User: The target is a type II toxin-antitoxin system PemK/MazF family toxin from Lactobacillaceae: MVAPKQGDIIRIDAEPHAGREEGGHNPQSGNIQRPAIVISNNAYNQKTGLVICMPLTHDLKKDNRGLYYRLPDISSGLSGSVVTFQMPNYDFSGRNGKIVGHVSDKDLDNLLSKAYQILDKR

The starting binder is a nanobody: QVQLQESGGGLVQAGGSLRLSCAASGSNIKHYEVGWYRQAPGKQREFVAISLVGETNYAGSVKGRFTISRDNAKNTVYLQMNSLEPEDTAVYYCNVRTMFSEYWGQGTQVTVSA

Here is the predicted structure of the unmutated complex.
């Protein structure tokens, strides 16, 4: 089994979810897998079988503070905005995770900076 | 809550150099957008330089003459200003932007005499 790497773009079962959480429920098509960016490091992913990831959404919102980080088109055809203020912890295989791409180093650095801003002391 | 204190402003002859400093306290600025803006009398505050994660950008009027840098160990942002012109005369402000807030210093006066 191949664990995802930091910066991988994955699709993963995000149901059940609550409230403002990004999920995989579509009223027209039923449950779908949510695209997300893996931000947890390779050693964590491999040792635990878990990922910490940021969901990707196509719902573009006005955002002057960078809460939604715009990803350019990628080779897998996925695009959208990364919801940088959500970092669910998922069992990758238990949620039927699939690796579908990888972000640039520049984009990964920016996403990790967002994570640090959330976790920054005080 | 980030507090910002600028220093290094003053009077300088055209062609000279100054280095502005912005000491940050209250939070680590390593992962934040940091920048410099300026405001001349009677004008709107304008962008000068910004340091993003992994890149920097400059206003066209200062590119090649000004350099933004930071020393994360000292939690400090710098603006090195070379080849100063009278048109660079302004109050210079340090700016820190986070996902949740934006912070400004009190400003430091730079005056460039002909």
């Amino acid at each position: 089994m191949v664990a995802p790497k930091q910066g991988d773009i994955i699709r993963i079962d995000a149901e059940p979810h609550a409230g403002r959480e990004e999920g995989g429920h579509n009223p027209q098509s039923g449950n779908i897998q949510r695209p997300a960016i893996v931000i947890s490091n390779n050693a964590y992913n491999q040792k635990t079988g878990l990922v910490i990831c940021m969901p990707l959404t196509h719902d573009l919102k006005k955002d002057n503070r960078g809460l939604y980080y715009r990803l350019p088109d990628i080779s897998s055809g996925l695009s959208g905005s990364v919801v940088t203020f959500q970092m669910p912890n998922y069992d990758f295989s238990g949620r039927n995770g699939k690796i579908v791409g990888h972000v640039s180093d520049k984009d990964l650095d920016n996403l990790l900076s967002k994570a640090y801003q959330i976790l920054d002391k005080r | 809550q980030v507090q910002l204190q600028e220093s290094g402003g003053g009077l300088v002859q055209a062609g000279g150099s100054l280095r502005l400093s912005c000491a940050a306290s209250g939070s680590n600025i390593k992962h934040y957008e940091v920048g410099w803006y300026r405001q001349a009398p009677g004008k709107q505050r304008e962008f000068v330089a910004i340091s993003l994660v992994g890149e920097t950008n400059y206003a066209g009027s200062v590119k090649g003459r000004f350099t933004i840098s930071r020393d994360n160990a000292k939690n400090t942002v710098y603006l090195q200003m070379n080849s100063l012109e009278p048109e660079d005369t302004a109050v210079y402000y340090c700016n820190v932007r986070t996902m949740f807030s934006e912070y400004w210093g009190q400003g430091t006066q730079v005056t460039v005499s002909a």

Where does it sit?

Reply: It lies against a helical stretch of the target running from K106 to I118, and reaches loop residues including N64, R65, L67 and D120. Numbering is sequential along each chain, not an antibody scheme. Every structure and every effect on binding described here comes from computation rather than experiment.

User: The starting nanobody is our template until a variant improves on it. Its V53, in CDR2, rests against target D109 and N110, while S101, in CDR3, grazes target R65. True or false: V53G with S101G would favor binding.

Reply: False; predicted binding is about the same, so the template stays. G53 only brushes target N110, and G101 has no lasting contact. Binder H31 loses its hydrogen bond to target S113, while binder E55 settles against target K106. These small losses and gains may cancel.

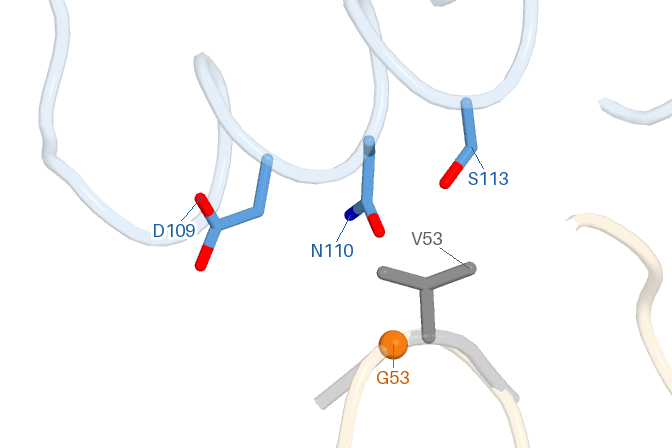
V53G is shown with the old side chain in gray, the new residue in orange and target D109, N110 and S113 in blue. Here and below, any dashes link polar atoms that lie close in one sampled model; some don't hold up in repeat predictions, and the text doesn't count them.

User: In CDR3, R97 hydrogen-bonds to the backbone of target N64, and F100 leans on target L67. Would R97Y with F100K mature affinity?

Reply: No, predicted affinity erodes sharply, and the pair is dropped. The variant cannot be placed reliably on the target, so there are no new contacts to interpret, and neither substitution can be blamed individually.

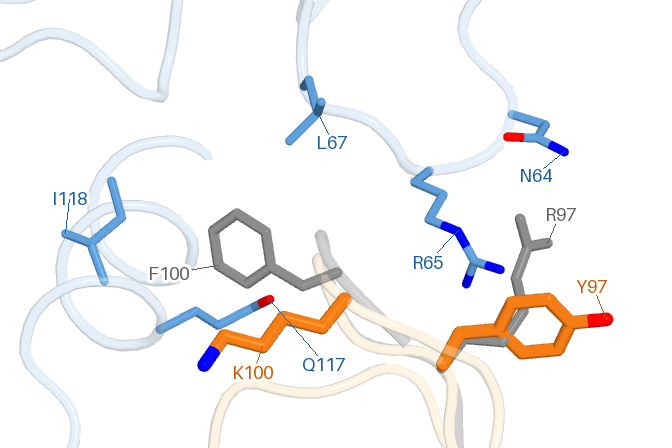
R97Y and F100K are laid onto the earlier design's pose, near target N64, R65 and L67.

User: In CDR1, S27 and Y32 both hydrogen-bond to target D120, and Y32 also lies against target Q117. Could S27N with Y32M weaken the interaction?

Reply: Unlikely; it is predicted to stay similar, leaving the template unchanged. M32 only skims target Q117 and D120, but N27 hydrogen-bonds to the backbone of target K121. Binder T98 gains contact with target Q117, while binder M99 leaves target T84. The new contacts may offset the lost ones.

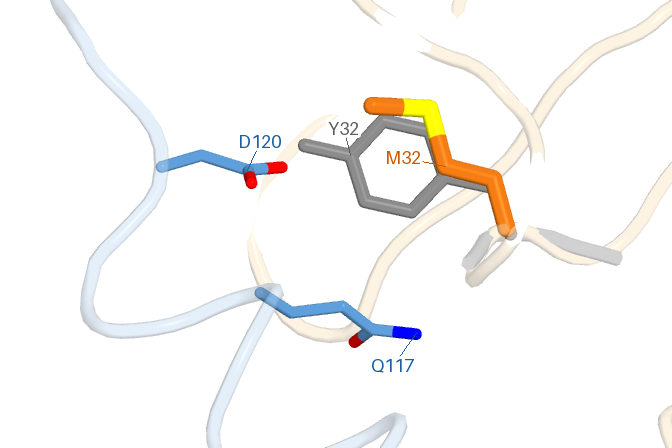
Y32M is shown beside target Q117 and D120.

User: Binder H31 sits against target S113 and Y116, hydrogen-bonding to S113 and, through its backbone, to Q117. True or false: H31F would favor binding.

Reply: False; modelled binding is essentially unaffected, and the template keeps histidine. F31 retains the contact with target Y116 and the backbone bond to Q117. This suggests that the S113 hydrogen bond is dispensable when phenylalanine supplies the ring.

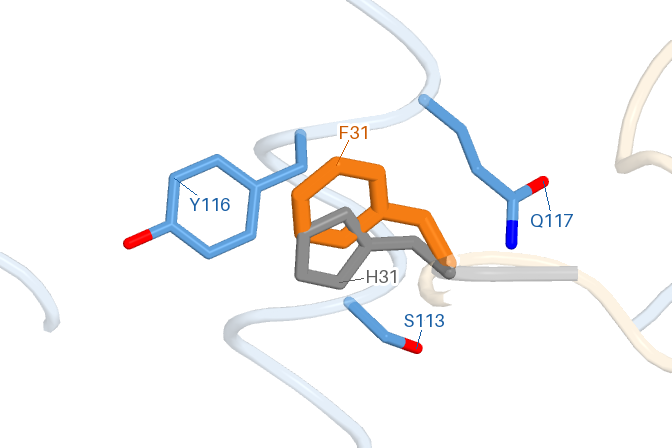
H31F is shown with target S113, Y116 and Q117.

User: Back to binder F100, against target L67. Would F100Y alone be affinity-maturing?

Reply: No, it lowers predicted affinity, so phenylalanine stays. No dependable pose emerges to explain why. One possibility is that the added hydroxyl is costly to bury beside a leucine.

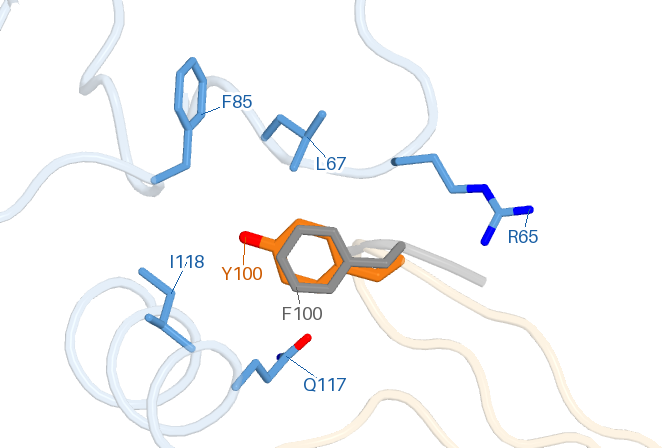
F100Y is shown near target L67, F85 and I118.

User: Binder V53 still rests on target D109 and N110. Could V53H weaken the interaction?

Reply: Unlikely; it is predicted to strengthen it, and this variant becomes the template. H53 keeps contact with target N110 and adds a hydrogen bond to S113. A side chain able to form hydrogen bonds probably suits this polar stretch of helix better than valine does.

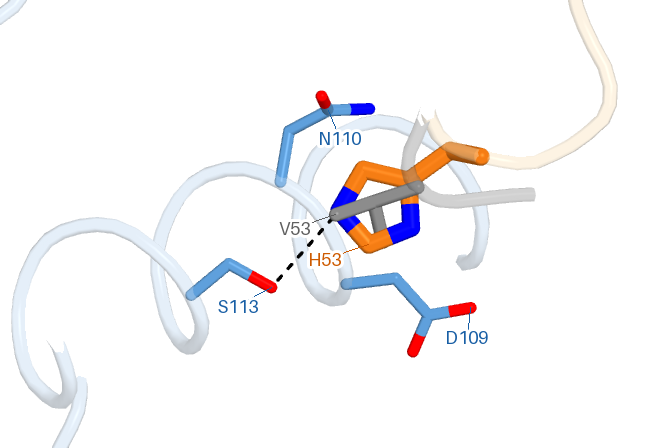
V53H is shown beside target D109, N110 and S113.

User: Binder M99 now nestles among target L67, T84, F85, K114, Q117 and I118, with its backbone hydrogen-bonded to Q117. True or false: M99I would favor binding.

Reply: False; it is expected to disfavor binding and is not kept. I99 preserves the backbone bond and touches target R65, G66, L67, K114 and I118, but no longer T84 or F85. The shorter, branched isoleucine apparently cannot reach as far into this largely nonpolar pocket as flexible methionine.

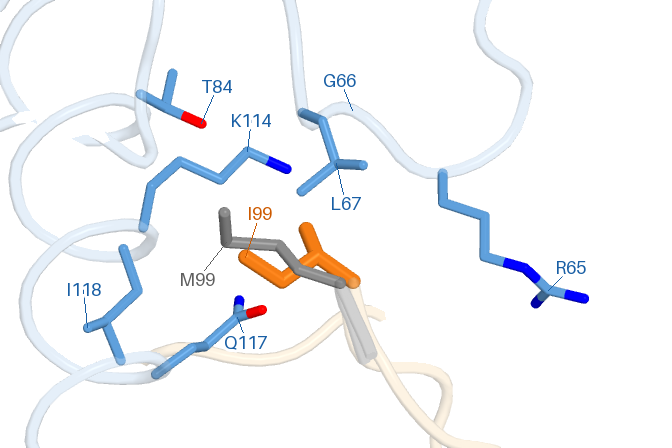
M99I is shown among target residues including R65, L67, T84 and I118.

User: Binder R97 bonds to the backbone of target N64 but lies near the similarly charged target R65. Binder F100 now touches target I118. Would R97G with F100D mature affinity?

Reply: No, computed affinity falls steeply, and the template stands. Without a trustworthy pose, the reason is conjecture: glycine removes the side chain that reaches N64, and aspartate brings a charge to a hydrophobic surface.

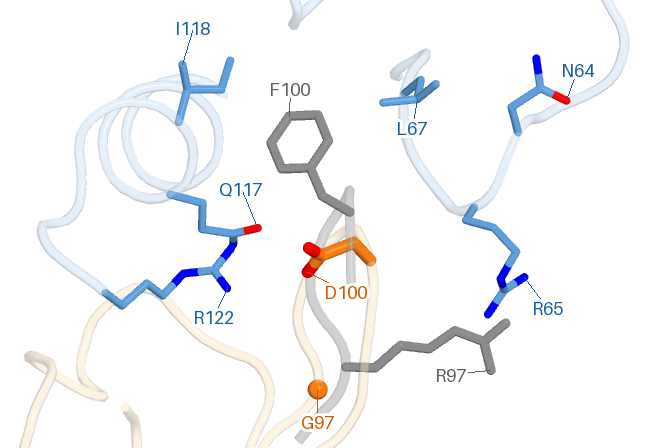
R97G and F100D are shown near target N64, R65, L67 and I118.

User: Binder H31 still meets target S113, Y116 and Q117, and M99 fills its pocket. Could H31Y with M99T weaken the interaction?

Reply: Yes, it is predicted to weaken it greatly, so neither is kept. The variant's placement is uncertain. Since isoleucine already falls short at 99, small, polar threonine is a plausible culprit, though H31Y may contribute.

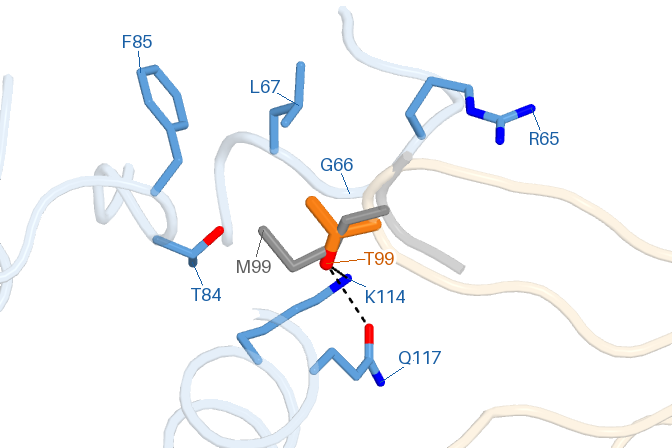
M99T is shown with target residues including L67, T84, F85 and K114.

User: Binder H53 touches target N110 and bonds to S113, while binder R97 holds the target's N64 backbone. True or false: H53G with R97F would favor binding.

Reply: False; the pair disfavors binding in the prediction and is set aside. G53 scarcely reaches target N110, and F97 lies against target R65. The hydrogen bonds of both old side chains disappear, which probably outweighs any relief of charge repulsion.

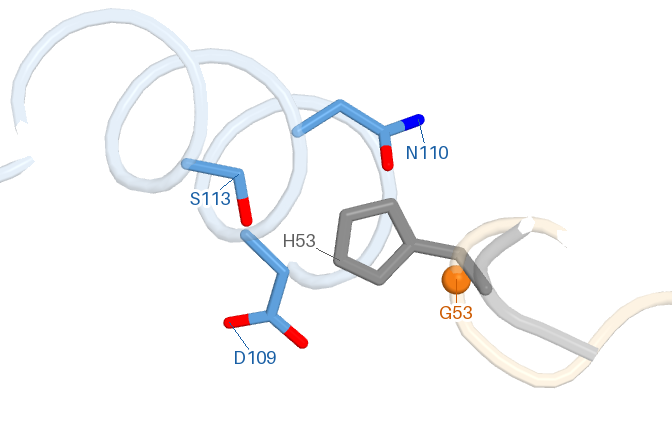
H53G is shown beside target D109, N110 and S113.

User: Binder H31 has its usual contacts with target S113, Y116 and Q117. The backbone of binder S101 now bonds to target R65, which binder E102 only grazes. Would H31F, S101G and E102D together mature affinity?

Reply: Yes, predicted affinity improves, and all three enter the template. F31 rests on target S113 and Y116, the backbone bonds at 31 and 101 persist, and D102 forms a salt bridge with target R65. That bridge is a likely contributor, given that H31F alone is neutral on the starting design, but no variant isolates it.

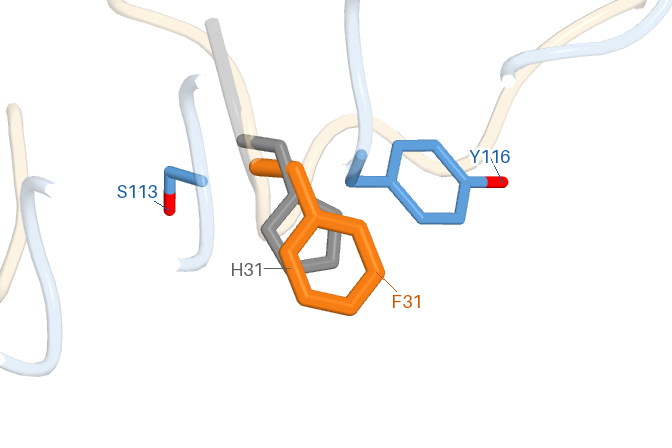
H31F is shown against target S113 and Y116.

User: Binder S27 hydrogen-bonds to target D120, and binder E55 forms a salt bridge with target K106. Could S27K with E55D weaken the interaction?

Reply: Unlikely; the modelled interaction strengthens, and both are carried forward. K27 makes a salt bridge with target D120 and a hydrogen bond to the backbone of R122. D55 keeps the bridge to target K106 and also nestles against it. Better charge pairing at either position could explain the gain.

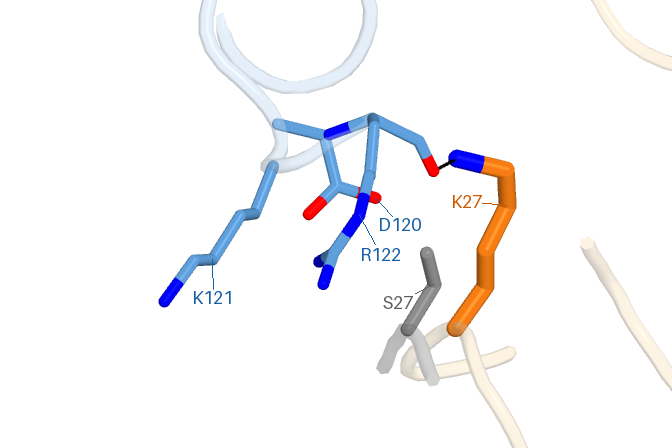
S27K is shown with target D120, K121 and R122.

User: Binder K27 now has those contacts, L52 brushes target N110, and H53 touches target D109 and N110 while bonding to S113 and the D109 backbone. True or false: K27L, L52I and H53Y would favor binding.

Reply: False; predicted binding is weaker, and the template stays. L27 hardly meets target D120, I52 has no consistent contact, and Y53 merely leans on target D109. Losing the salt bridge and hydrogen bonds is the probable cost.

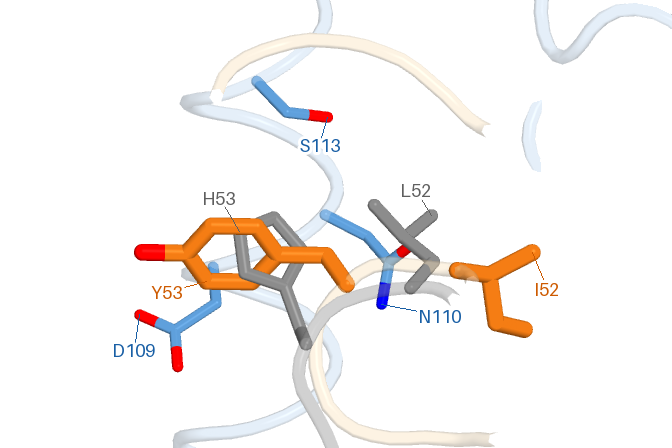
H53Y and L52I are shown near target D109, N110 and S113.

User: Binder D55 pairs with target K106, R97 bonds to target N64, and the backbone of T98 bonds to target R65. Would D55E, R97N and T98K be affinity-maturing?

Reply: No, they severely erode predicted affinity and are dropped. E55 preserves the K106 contacts, but N97 only skims target Q117, and K98 skims R65 and Q117. Binder G101 also loses its bond to R65. CDR3's loosened hold on this loop seems the main problem, despite new contacts from binder K27 to target K121 and binder F100 to target L67.

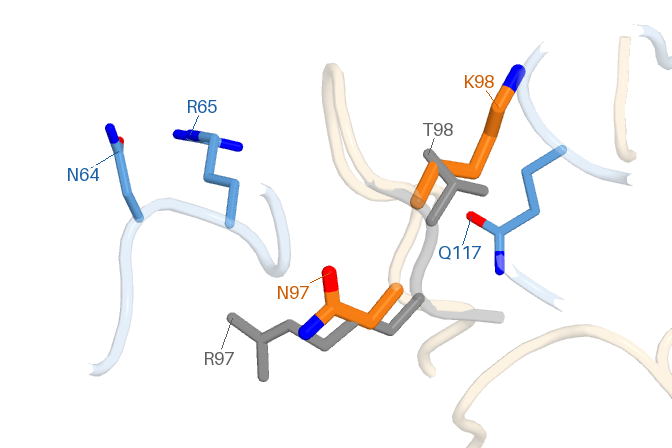
R97N and T98K are shown with target N64, R65 and Q117.

User: Binder E33 has no stable contact with the target, while H53 engages target D109, N110 and S113. Could E33G with H53D weaken the interaction?

Reply: Unlikely; it is expected to strengthen, and this becomes the template. D53 forms a salt bridge with target K114, touches Y69 and N110, and bonds to N110 through its own backbone. Binder R97 and F100 gain contact with target R65 and I118, respectively. The new charge pair probably helps, and G33, though still out of contact, might act indirectly.

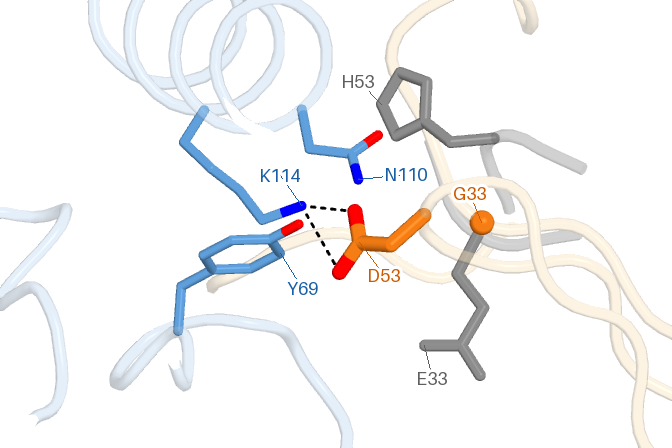
H53D and E33G are shown with the old binder laid onto the new pose, near target Y69, N110 and K114.

User: Binder Y32 touches target Q117 and bonds to D120, while binder R97 and T98 hold target N64 and R65. True or false: Y32F, R97G and T98I would favor binding.

Reply: False; computed binding is far weaker, and none is kept. F32 lies against target Y116 and Q117 without the D120 bond, G97 loses contact, and I98 touches target R65 without a hydrogen bond. Binder M99 also loses target F85 and its backbone bond to Q117, suggesting that the disruption spreads into the pocket.

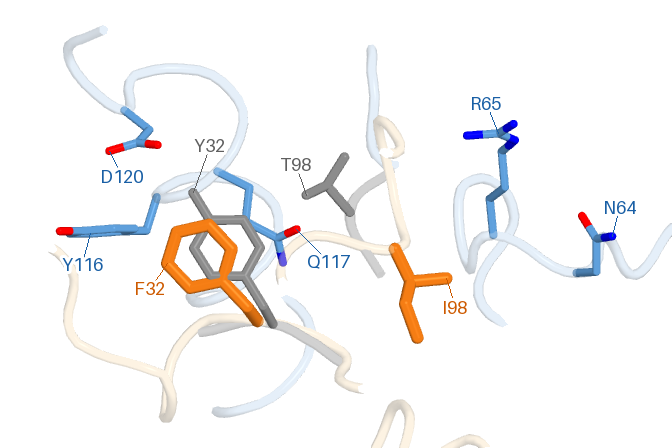
Y32F and T98I are shown near target R65, Y116, Q117 and D120.

User: Which design is best overall?

Reply: The current template, carrying S27K, H31F, E33G, V53D, E55D, S101G and E102D relative to the start. It is predicted to bind far better than the starting nanobody, with a confidently modelled interface. Its sequence is: QVQLQESGGGLVQAGGSLRLSCAASGKNIKFYGVGWYRQAPGKQREFVAISLDGDTNYAGSVKGRFTISRDNAKNTVYLQMNSLEPEDTAVYYCNVRTMFGDYWGQGTQVTVSA

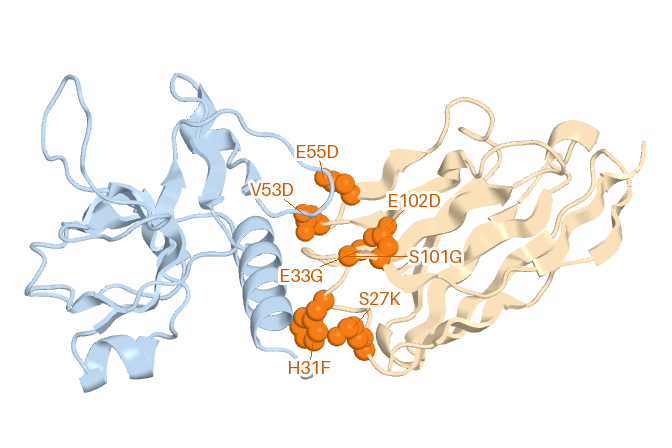
The whole final complex shows the target in pale blue and the binder in pale orange, with side chains that differ from the start as orange spheres.

User: What does this target want from a binder?

Reply: The predictions favor a nonpolar center surrounded by matched charges. At the center, they favor long, flexible M99 reaching target T84 and F85, with F100 against target L67 and I118. A ring at binder position 31, histidine or phenylalanine, suits target Y116.

Around that center, they favor a positive side chain at binder 27 for target D120, and aspartates at binder 53, 55 and 102 for target K114, K106 and R65. These arrive in combined substitutions, so their individual worth is uncertain.

They also favor keeping binder R97 on target N64, along with CDR3's backbone bonds to target R65. Every variant replacing R97 fares worse, although none changes it alone. The other things to avoid, on these predictions, are short, branched side chains at 99, a hydroxyl or charge at 100, and trading the polar contacts at 27 and 53 for hydrophobic bulk.